The binder covers a patch of its target where a short loop runs into a helix. The loop side offers greasy side chains, two cysteines and exposed backbone. The helix begins with proline and aromatic residues and ends in a cluster of positive charge. The target is the MIP18 family-like domain-containing protein from Archaea, and the binder is a small helical protein.

Target sequence: MPRFDEVGEALSKVISIMHSKSIVELDMVEAVNIDGNSVYVKLRPPENCLCPYPFFLAALAEKRIKKIENVDKVRVDVILKSITHG

Starting binder sequence: DLYEYYKQKFVSQLIHNLSTMMRHKRVMKKKIKELEKADGSEDVKDDYEIAVKFARFNRRLSRRLKKLLRKQVKKVTDMSEEDKRLLKDIFSN

Co-folded model of the target and the binder:
Amino acid sequence: MPRFDEVGEALSKVISIMHSKSIVELDMVEAVNIDGNSVYVKLRPPENCLCPYPFFLAALAEKRIKKIENVDKVRVDVILKSITHG
Amino acid sequence: DLYEYYKQKFVSQLIHNLSTMMRHKRVMKKKIKELEKADGSEDVKDDYEIAVKFARFNRRLSRRLKKLLRKQVKKVTDMSEEDKRLLKDIFSN
């Protein structure tokens, strides 16, 4: 079973060149859930843009987390801003 | 009048989205160049494949959105100075 600090370290390795910061430093990490050997992450991008770039960062995050020992399944979702109204 | 308002908002949003995607294009090109110069580790190979895939997707989507913008901008009668500036940037070489 992976630990939260191992997932956090993996996420910190994902750097947005656009911002010269990790996705953790950008406060993009909305949620991390660990269920046995499955890891679920939700990312909220800082730009209000329906764009491929945040999904690129999500794909990098998935690859980093999947390399953690005892991780079988990884899902990294991008949350769009429209739900936060209200 | 409400139709005109929403049409103007749609065009403005499309302009801003394309402007942002153009910045993403430049950043992804830089990342790809960095990865081409790096060692051939498994992580570098994976990141390279992902970067190329998303750069290609960003480029293809931008082309389609530019075509839509060209059609829709002709229908807009009023545009902010910022939107005019961004529009010129979008269609310049």

On the target, the loop residues are Ile17, Met18, Glu47, Cys49, Leu50 and Cys51. The helical ones are Pro52, Tyr53, Phe56, Ala59, Leu60, Lys63, Arg64 and Lys67. The binder meets them with two helices: the first mostly faces the loop and Tyr53, the second the rest of the target helix.

All structures and binding effects here are computed; none has been measured. Each variant is compared with the parent, the best design so far, which at first is the starting binder.

## Variant 1: Asp46 and Leu61

Two edits fall in the binder's second helix: asparagine in place of Asp46, which has only slight contact with the target's Lys63 and Lys67, and threonine in place of Leu61, which rests against Pro52. Characterise their joint effect on binding to the target.

Prediction: binding suffers, and the parent stays. Neither new residue keeps a steady contact with the target. Asparagine gives up a negative charge near two lysines, and threonine is smaller and more polar than leucine. Either loss could contribute, and this variant cannot separate them.

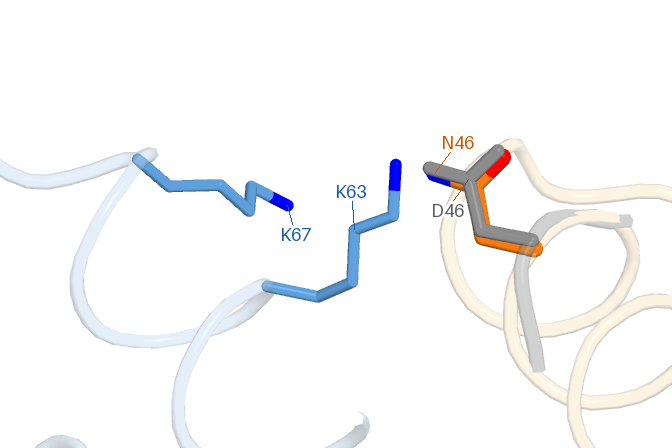
Close-up of asparagine (orange) in place of Asp46 (gray), with the target's Lys63 and Lys67 in blue. These views use one predicted model apiece and draw its polar contacts as dashes; the discussion ignores those that don't recur across predictions.

## Variant 2: Asn17 and His24

Both edits are in the first helix. Methionine takes the place of Asn17, whose side chain hydrogen-bonds to the backbone of the target's Leu50. Tyrosine takes the place of His24, which touches Met18, Cys51 and Tyr53. Would you expect this pair to loosen the binder's hold on the target?

Prediction: yes, it loosens, and the parent stays. Tyr24 touches the same three target residues as histidine did. Met17 lies against Leu50 and Cys51 but cannot replace the side-chain hydrogen bond, a likely cost, though the edits are not tested apart.

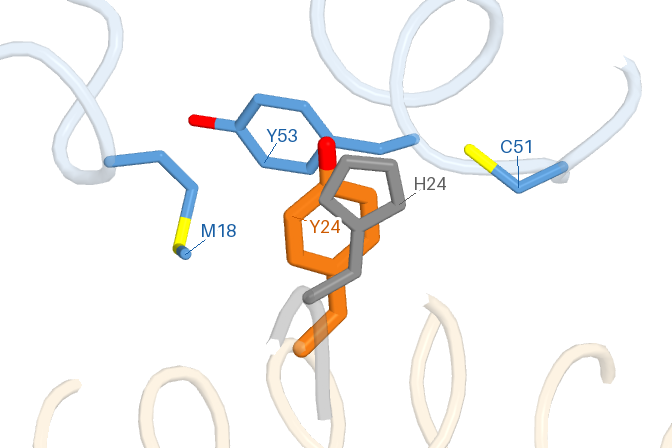
Close-up of tyrosine in place of His24, with the target's Met18, Cys51 and Tyr53.

## Variant 3: Asn17

Phenylalanine in place of Asn17 is now the only edit. In the parent, Asn17 still holds the backbone of the target's Leu50 through its side chain. Does the edit impair binding to the target?

Prediction: yes, binding is impaired, so the parent keeps Asn17. Phe17 reaches Leu50 and Cys51, yet its side chain has no polar group to offer the exposed backbone. That missing hydrogen bond is the probable reason.

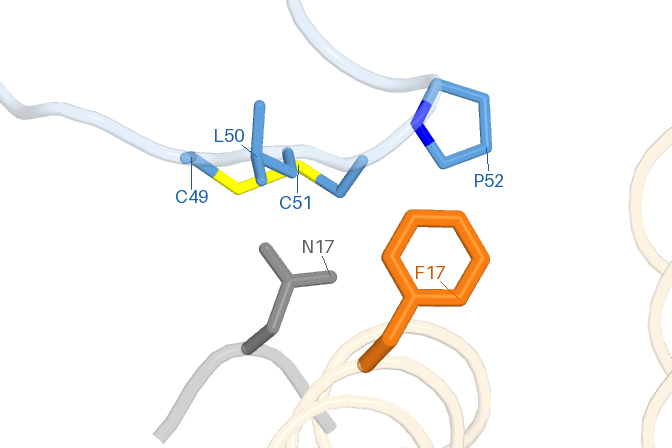
Close-up of phenylalanine in place of Asn17, with the target's Cys49, Leu50, Cys51 and Pro52.

## Variant 4: Leu61

Phenylalanine replaces Leu61, near the end of the binder's interface on the second helix, where leucine rests against the target's Pro52. Would this variant hurt the binder's grip on the target?

Prediction: no, binding should hold steady, and the parent is left as it is. Phe61 touches Pro52 just as leucine does. One hydrophobic side chain seems able to stand in for another here.

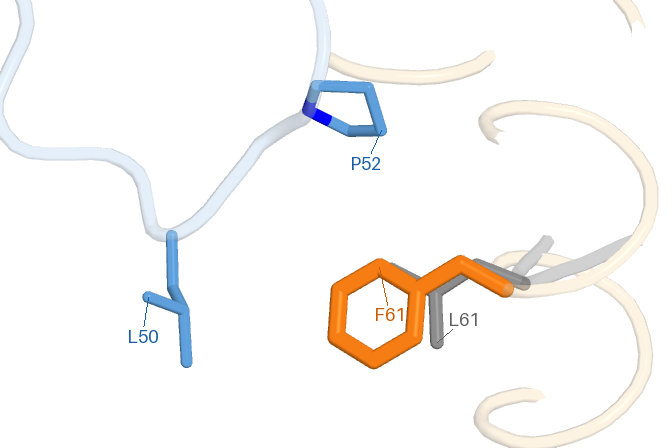
Close-up of phenylalanine in place of Leu61, with the target's Leu50 and Pro52.

## Variant 5: Val27 and Asp46

Threonine replaces Val27, a first-helix residue set against the target's Ile17, Met18 and Tyr53. Phenylalanine replaces Asp46, which lies loosely near Lys63 and Lys67. Would you keep this variant or drop it?

Prediction: drop it; binding suffers badly. The parent stays. The model does not place either new residue reliably, so there are no new contacts to read. Threonine brings a polar group to a greasy site, which may be part of the trouble, but the edits arrive together.

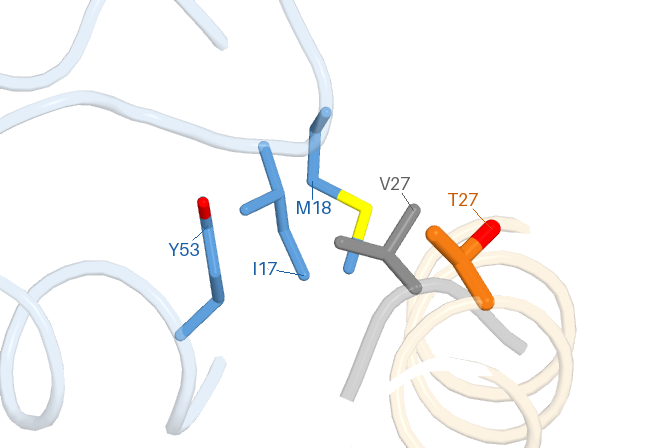
Close-up of threonine in place of Val27, with the target's Ile17, Met18 and Tyr53.

## Variant 6: Glu42 and Asp46

Aspartate replaces Glu42, which forms a salt bridge with the target's Lys67 from the second helix. Phenylalanine again replaces Asp46, with its slight contact to Lys63 and Lys67. Characterise the effect of the pair on binding to the target.

Prediction: binding improves, and both edits are carried forward in a new parent. Asp42 now pairs with Lys63, while Phe46 lies against Leu60 and Lys63. The added hydrophobic contact with Leu60 is a plausible gain, though the share of each edit is unknown. Since Phe46 is tolerated here, Thr27 becomes the likelier culprit in the previous variant.

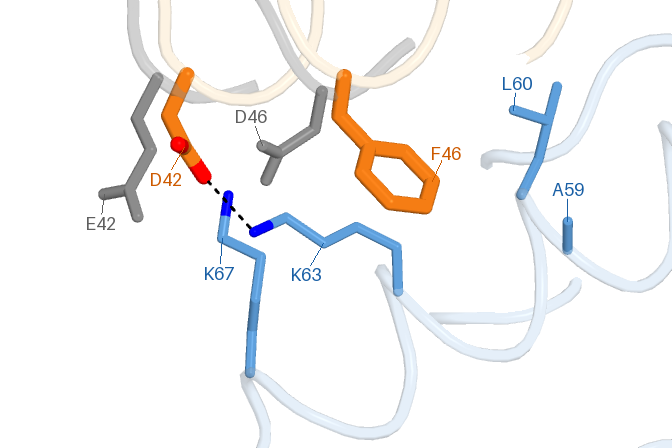
Close-up of phenylalanine in place of Asp46 and aspartate in place of Glu42, with the target's Ala59, Leu60, Lys63 and Lys67.

## Variant 7: Lys9

Alanine replaces Lys9, a first-helix residue with no steady contact to the target. Would you expect the edit to loosen this binder's hold?

Prediction: no, the hold is essentially unchanged, and the parent keeps Lys9. Ala9 makes no steady contact either. Removing a side chain that does no visible work at the interface plausibly costs little.

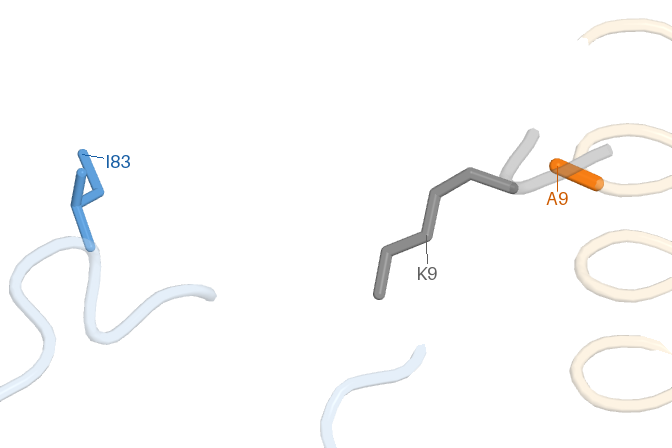
Close-up of alanine in place of Lys9, with the target's Ile83.

## Variant 8: Glu34 and Phe46

Arginine replaces Glu34, which has a marginal contact with the target's Ile17 from the first helix. Glutamate replaces Phe46, which lies against Leu60 and Lys63. Does this pair of edits impair binding to the target?

Prediction: yes, binding is severely impaired, and the parent stays. Arg34 lies against Ile17, and Glu46 forms a salt bridge with Lys63. The new charge pair apparently does not make up for the lost hydrophobic contact with Leu60, although Arg34 may also contribute.

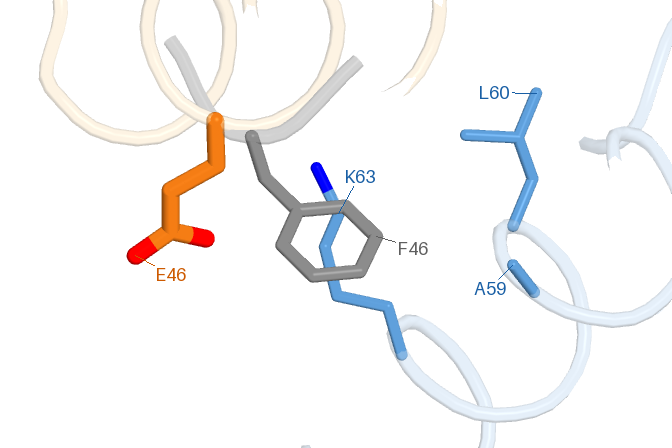
Close-up of glutamate in place of Phe46, with the target's Ala59, Leu60 and Lys63.

## Variant 9: Tyr5

Histidine replaces Tyr5, near the start of the first helix. In the parent, tyrosine touches and hydrogen-bonds to the target's His85, away from the main patch. Would this variant hurt the binder's grip?

Prediction: no, binding should hold about steady, and the parent keeps Tyr5. His5 has no steady contact with the target. The contact with His85 therefore seems to add little.

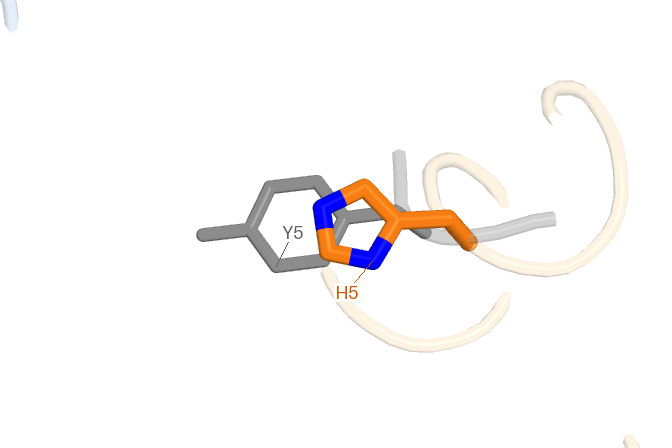
Close-up of histidine in place of Tyr5, with the old binder laid onto the new pose and no target residue close enough to be drawn.

## Variant 10: His24 and Phe46

Leucine replaces His24, which touches the target's Met18, Cys51 and Tyr53. Tyrosine replaces Phe46, which lies against Leu60 and Lys63. Would you keep this variant or drop it?

Prediction: drop it; binding suffers heavily, and the parent stays. Leu24 keeps Met18 and Tyr53 but loses Cys51. Tyr46 hydrogen-bonds to the backbone of Ala59 and touches Ala59 and Lys63, but no longer Leu60. Lost contacts at both sites may matter; the variant does not say which matters more.

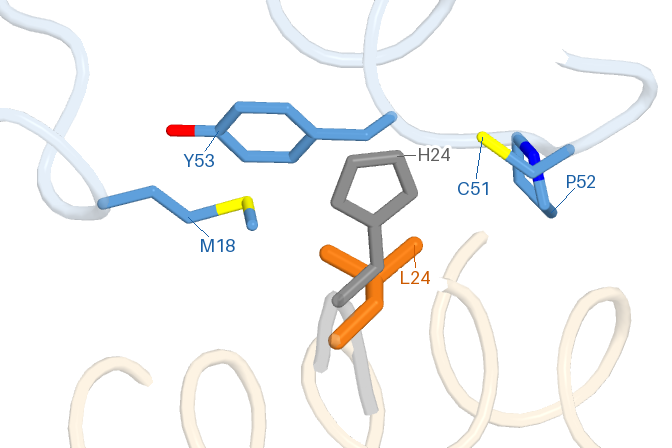
Close-up of leucine in place of His24, with the target's Met18, Cys51, Pro52 and Tyr53.

## Variant 11: Lys31 and Phe54

Glycine replaces Lys31, a first-helix residue lying along the target's Ile17. Leucine replaces Phe54, a second-helix residue set against Pro52, Phe55 and Phe56. Characterise the effect on binding to the target.

Prediction: binding suffers greatly, and the parent stays. Neither new residue is placed reliably, so the contacts cannot explain the drop. Glycine has no side chain to cover Ile17, and leucine lacks phenylalanine's aromatic ring; either could be to blame.

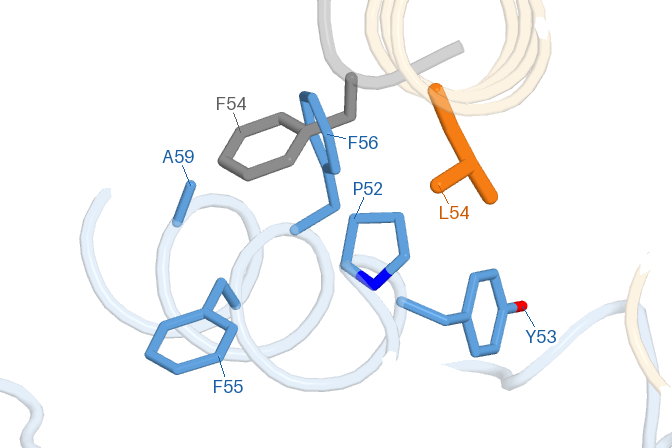
Close-up of leucine in place of Phe54, with the target's Pro52, Tyr53, Phe55, Phe56 and Ala59.

## Variant 12: Asn17

Leucine replaces Asn17, which touches the target's Cys49 and Leu50 and hydrogen-bonds through its side chain to the backbone of Leu50. Would you expect this single edit to loosen the binder's hold?

Prediction: yes, it loosens markedly, and Asn17 stays in the parent. Leu17 touches only Cys51. As with methionine and phenylalanine, a hydrophobic side chain cannot supply the lost hydrogen bond, which probably explains much of the cost.

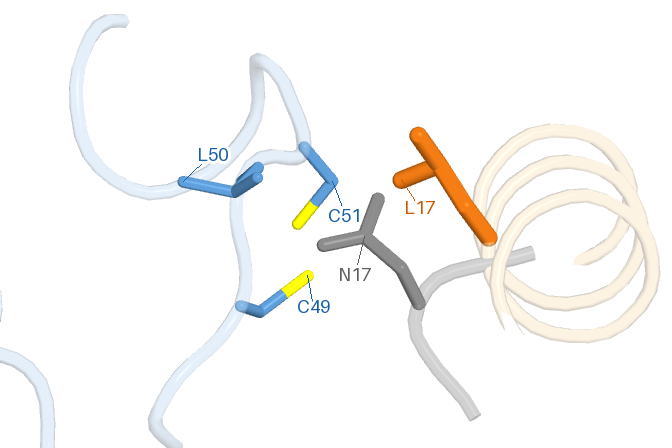
Close-up of leucine in place of Asn17, with the target's Cys49, Leu50 and Cys51.

## Variant 13: Ala51 and Phe54

Valine replaces Ala51, which touches the target's Phe56, and leucine replaces Phe54, which touches Pro52, Phe55 and Phe56. Both sit in the second helix. Does the pair impair binding to the target?

Prediction: yes, binding is severely impaired, and the parent stays. Val51 and Leu54 touch the same target residues as before, so their contacts do not explain the size of the drop. Nearby, Asp43 loses its contact and salt bridge with Arg64, which may add to the cost.

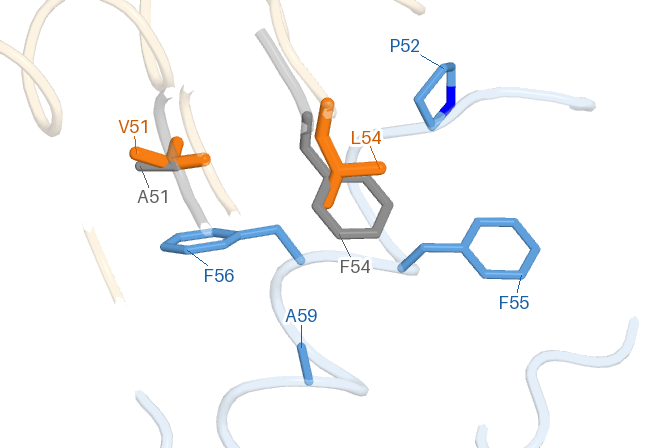
Close-up of leucine in place of Phe54 and valine in place of Ala51, with the target's Pro52, Phe55, Phe56 and Ala59.

## Variant 14: Tyr6

Leucine replaces Tyr6, near the start of the first helix, where tyrosine has a faint contact with the target's Gly86. Would this variant hurt the binder's grip on the target?

Prediction: yes, it would weaken binding, so the parent keeps Tyr6. Leu6 has no steady contact. Elsewhere Arg23 gains a salt bridge with Glu47, while Asn17 loses its contact with Cys49. These mixed changes do not clearly explain the result.

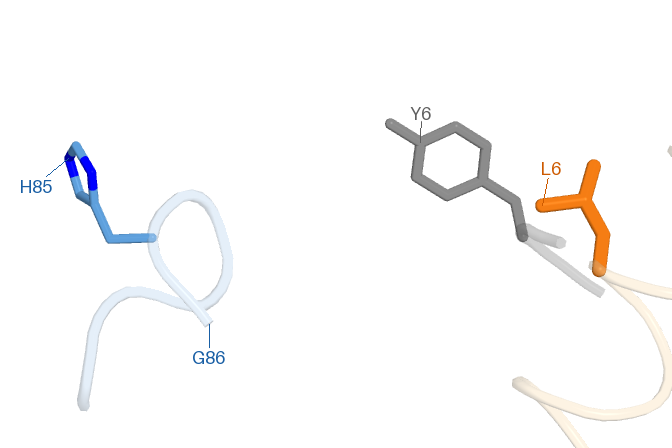
Close-up of leucine in place of Tyr6, with the target's His85 and Gly86.

## Variant 15: Lys31

Tyrosine replaces Lys31, which lies against the target's Ile17 from the first helix. Would you keep this variant or drop it?

Prediction: keep it; binding improves, and Tyr31 joins Asp42 and Phe46 in the new parent. Tyr31 still touches Ile17, and neighbouring Met28 now reaches it too. An aromatic ring probably suits this greasy residue better than a charged, flexible lysine.

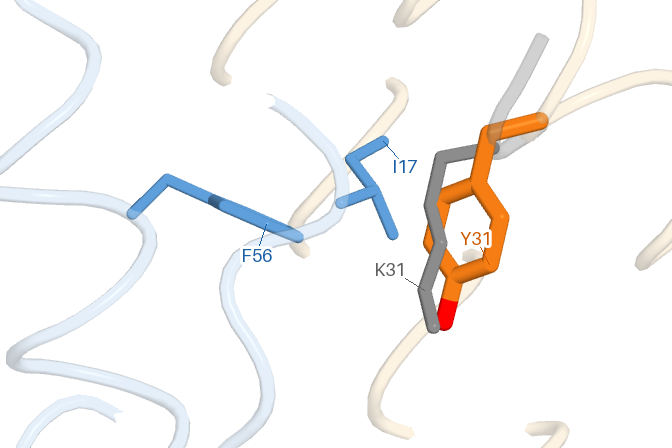
Close-up of tyrosine in place of Lys31, with the target's Ile17 and Phe56.

## Variant 16: Lys37 and Ala55

Glutamate replaces Lys37 in the first helix, and serine replaces Ala55 in the second. Neither original residue has a steady contact with the target. Characterise the effect of the pair on binding.

Prediction: binding is essentially unaltered, and the parent stays. Glu37 and Ser55 also make no steady contact. Even a reversed charge seems to matter little when it lies off the interface.

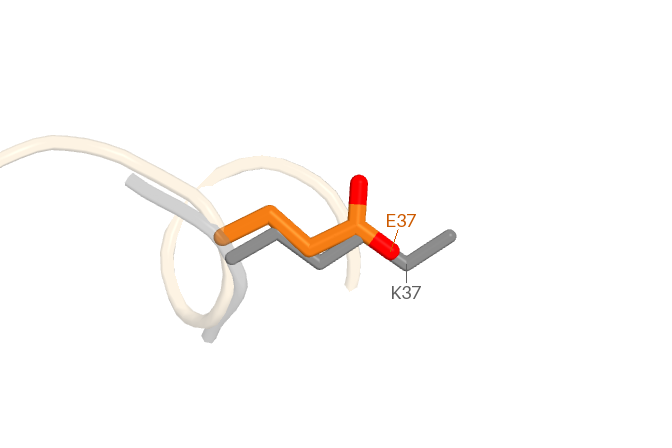
Close-up of glutamate in place of Lys37, with no target residue close enough to be drawn.

## Variant 17: Tyr5

Phenylalanine replaces Tyr5, which has no steady contact with the target in the current parent. Would you expect the edit to loosen the binder's hold?

Prediction: no, the hold is about the same, and Tyr5 stays in the parent. Phe5 finds no steady contact either. Like the histidine variant, this suggests that the position contributes little.

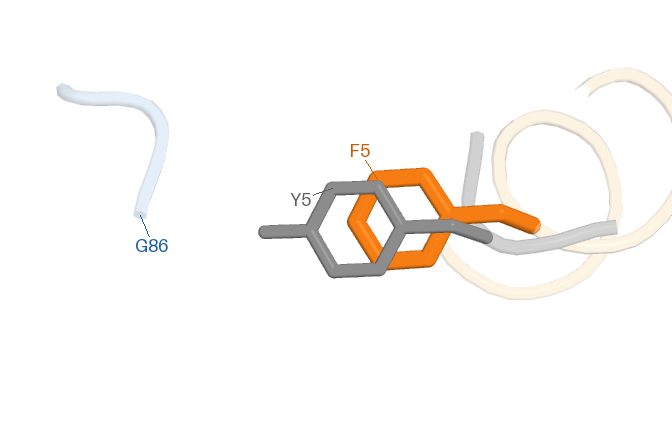
Close-up of phenylalanine in place of Tyr5, with the target's Gly86.

## Variant 18: Val27 and Asn58

Alanine replaces Val27, which touches the target's Ile17 and Met18 from the first helix. Leucine replaces Asn58, which rests against Pro52 from the second. Does the pair impair binding to the target?

Prediction: yes, binding is severely impaired, and the parent stays. Ala27 keeps Met18 but loses Ile17, as a smaller side chain might. Leu58 still touches Pro52. Asn17 also loses its hydrogen bond to Leu50, so the damage cannot be pinned on one edit.

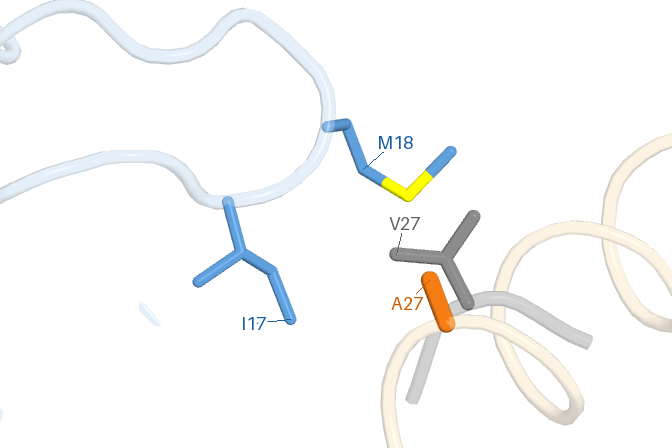
Close-up of alanine in place of Val27, with the target's Ile17 and Met18.

## What this target wants from a binder

The best design overall is the last parent, carrying Tyr31, Asp42 and Phe46. It is predicted to bind far better than the starting binder.

Final binder sequence: DLYEYYKQKFVSQLIHNLSTMMRHKRVMKKYIKELEKADGSDDVKFDYEIAVKFARFNRRLSRRLKKLLRKQVKKVTDMSEEDKRLLKDIFSN

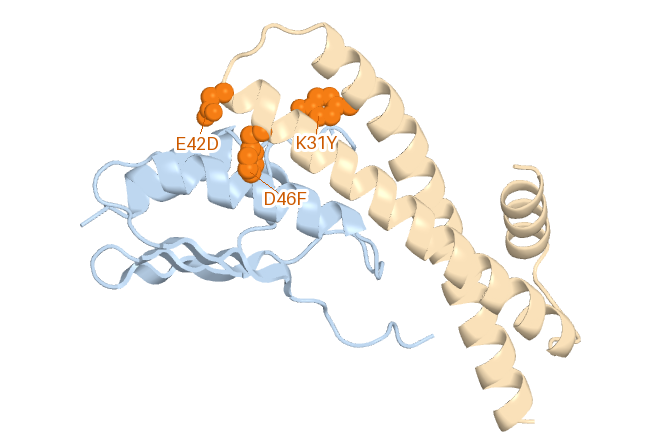
The whole final complex, with the target in pale blue, the binder in pale orange and the side chains that differ from the start as orange spheres.

At the target's loop, the predictions favor asparagine at binder position 17, where its side chain can hold the backbone of Leu50; every hydrophobic replacement tried there does worse. They favor valine at 27 and tyrosine at 31, beside Ile17. Threonine or alanine at 27 and glycine at 31 appear only in losing variants, each with a second edit. His24 also looks worth keeping, with the same doubt.

Along the target's helix, the predictions favor phenylalanine at 54 and 46. Leucine at 54 fails in two different pairings. At 46, phenylalanine wins alongside Asp42, while asparagine, glutamate and tyrosine all appear in losing pairs. Acids at 42, 43 and 47 suit the target's Lys63, Arg64 and Lys67, though only position 42 is edited here. Position 61 accepts leucine or phenylalanine against Pro52; threonine there is suspect.

The predictions advise against trading Asn17 for a greasy side chain, or shrinking or adding polarity to the residues that cover Ile17. Positions 5, 9, 37 and 55 look freer to change. Tyr6 is a caution: its contact is faint, yet replacing it with leucine is still predicted to cost binding.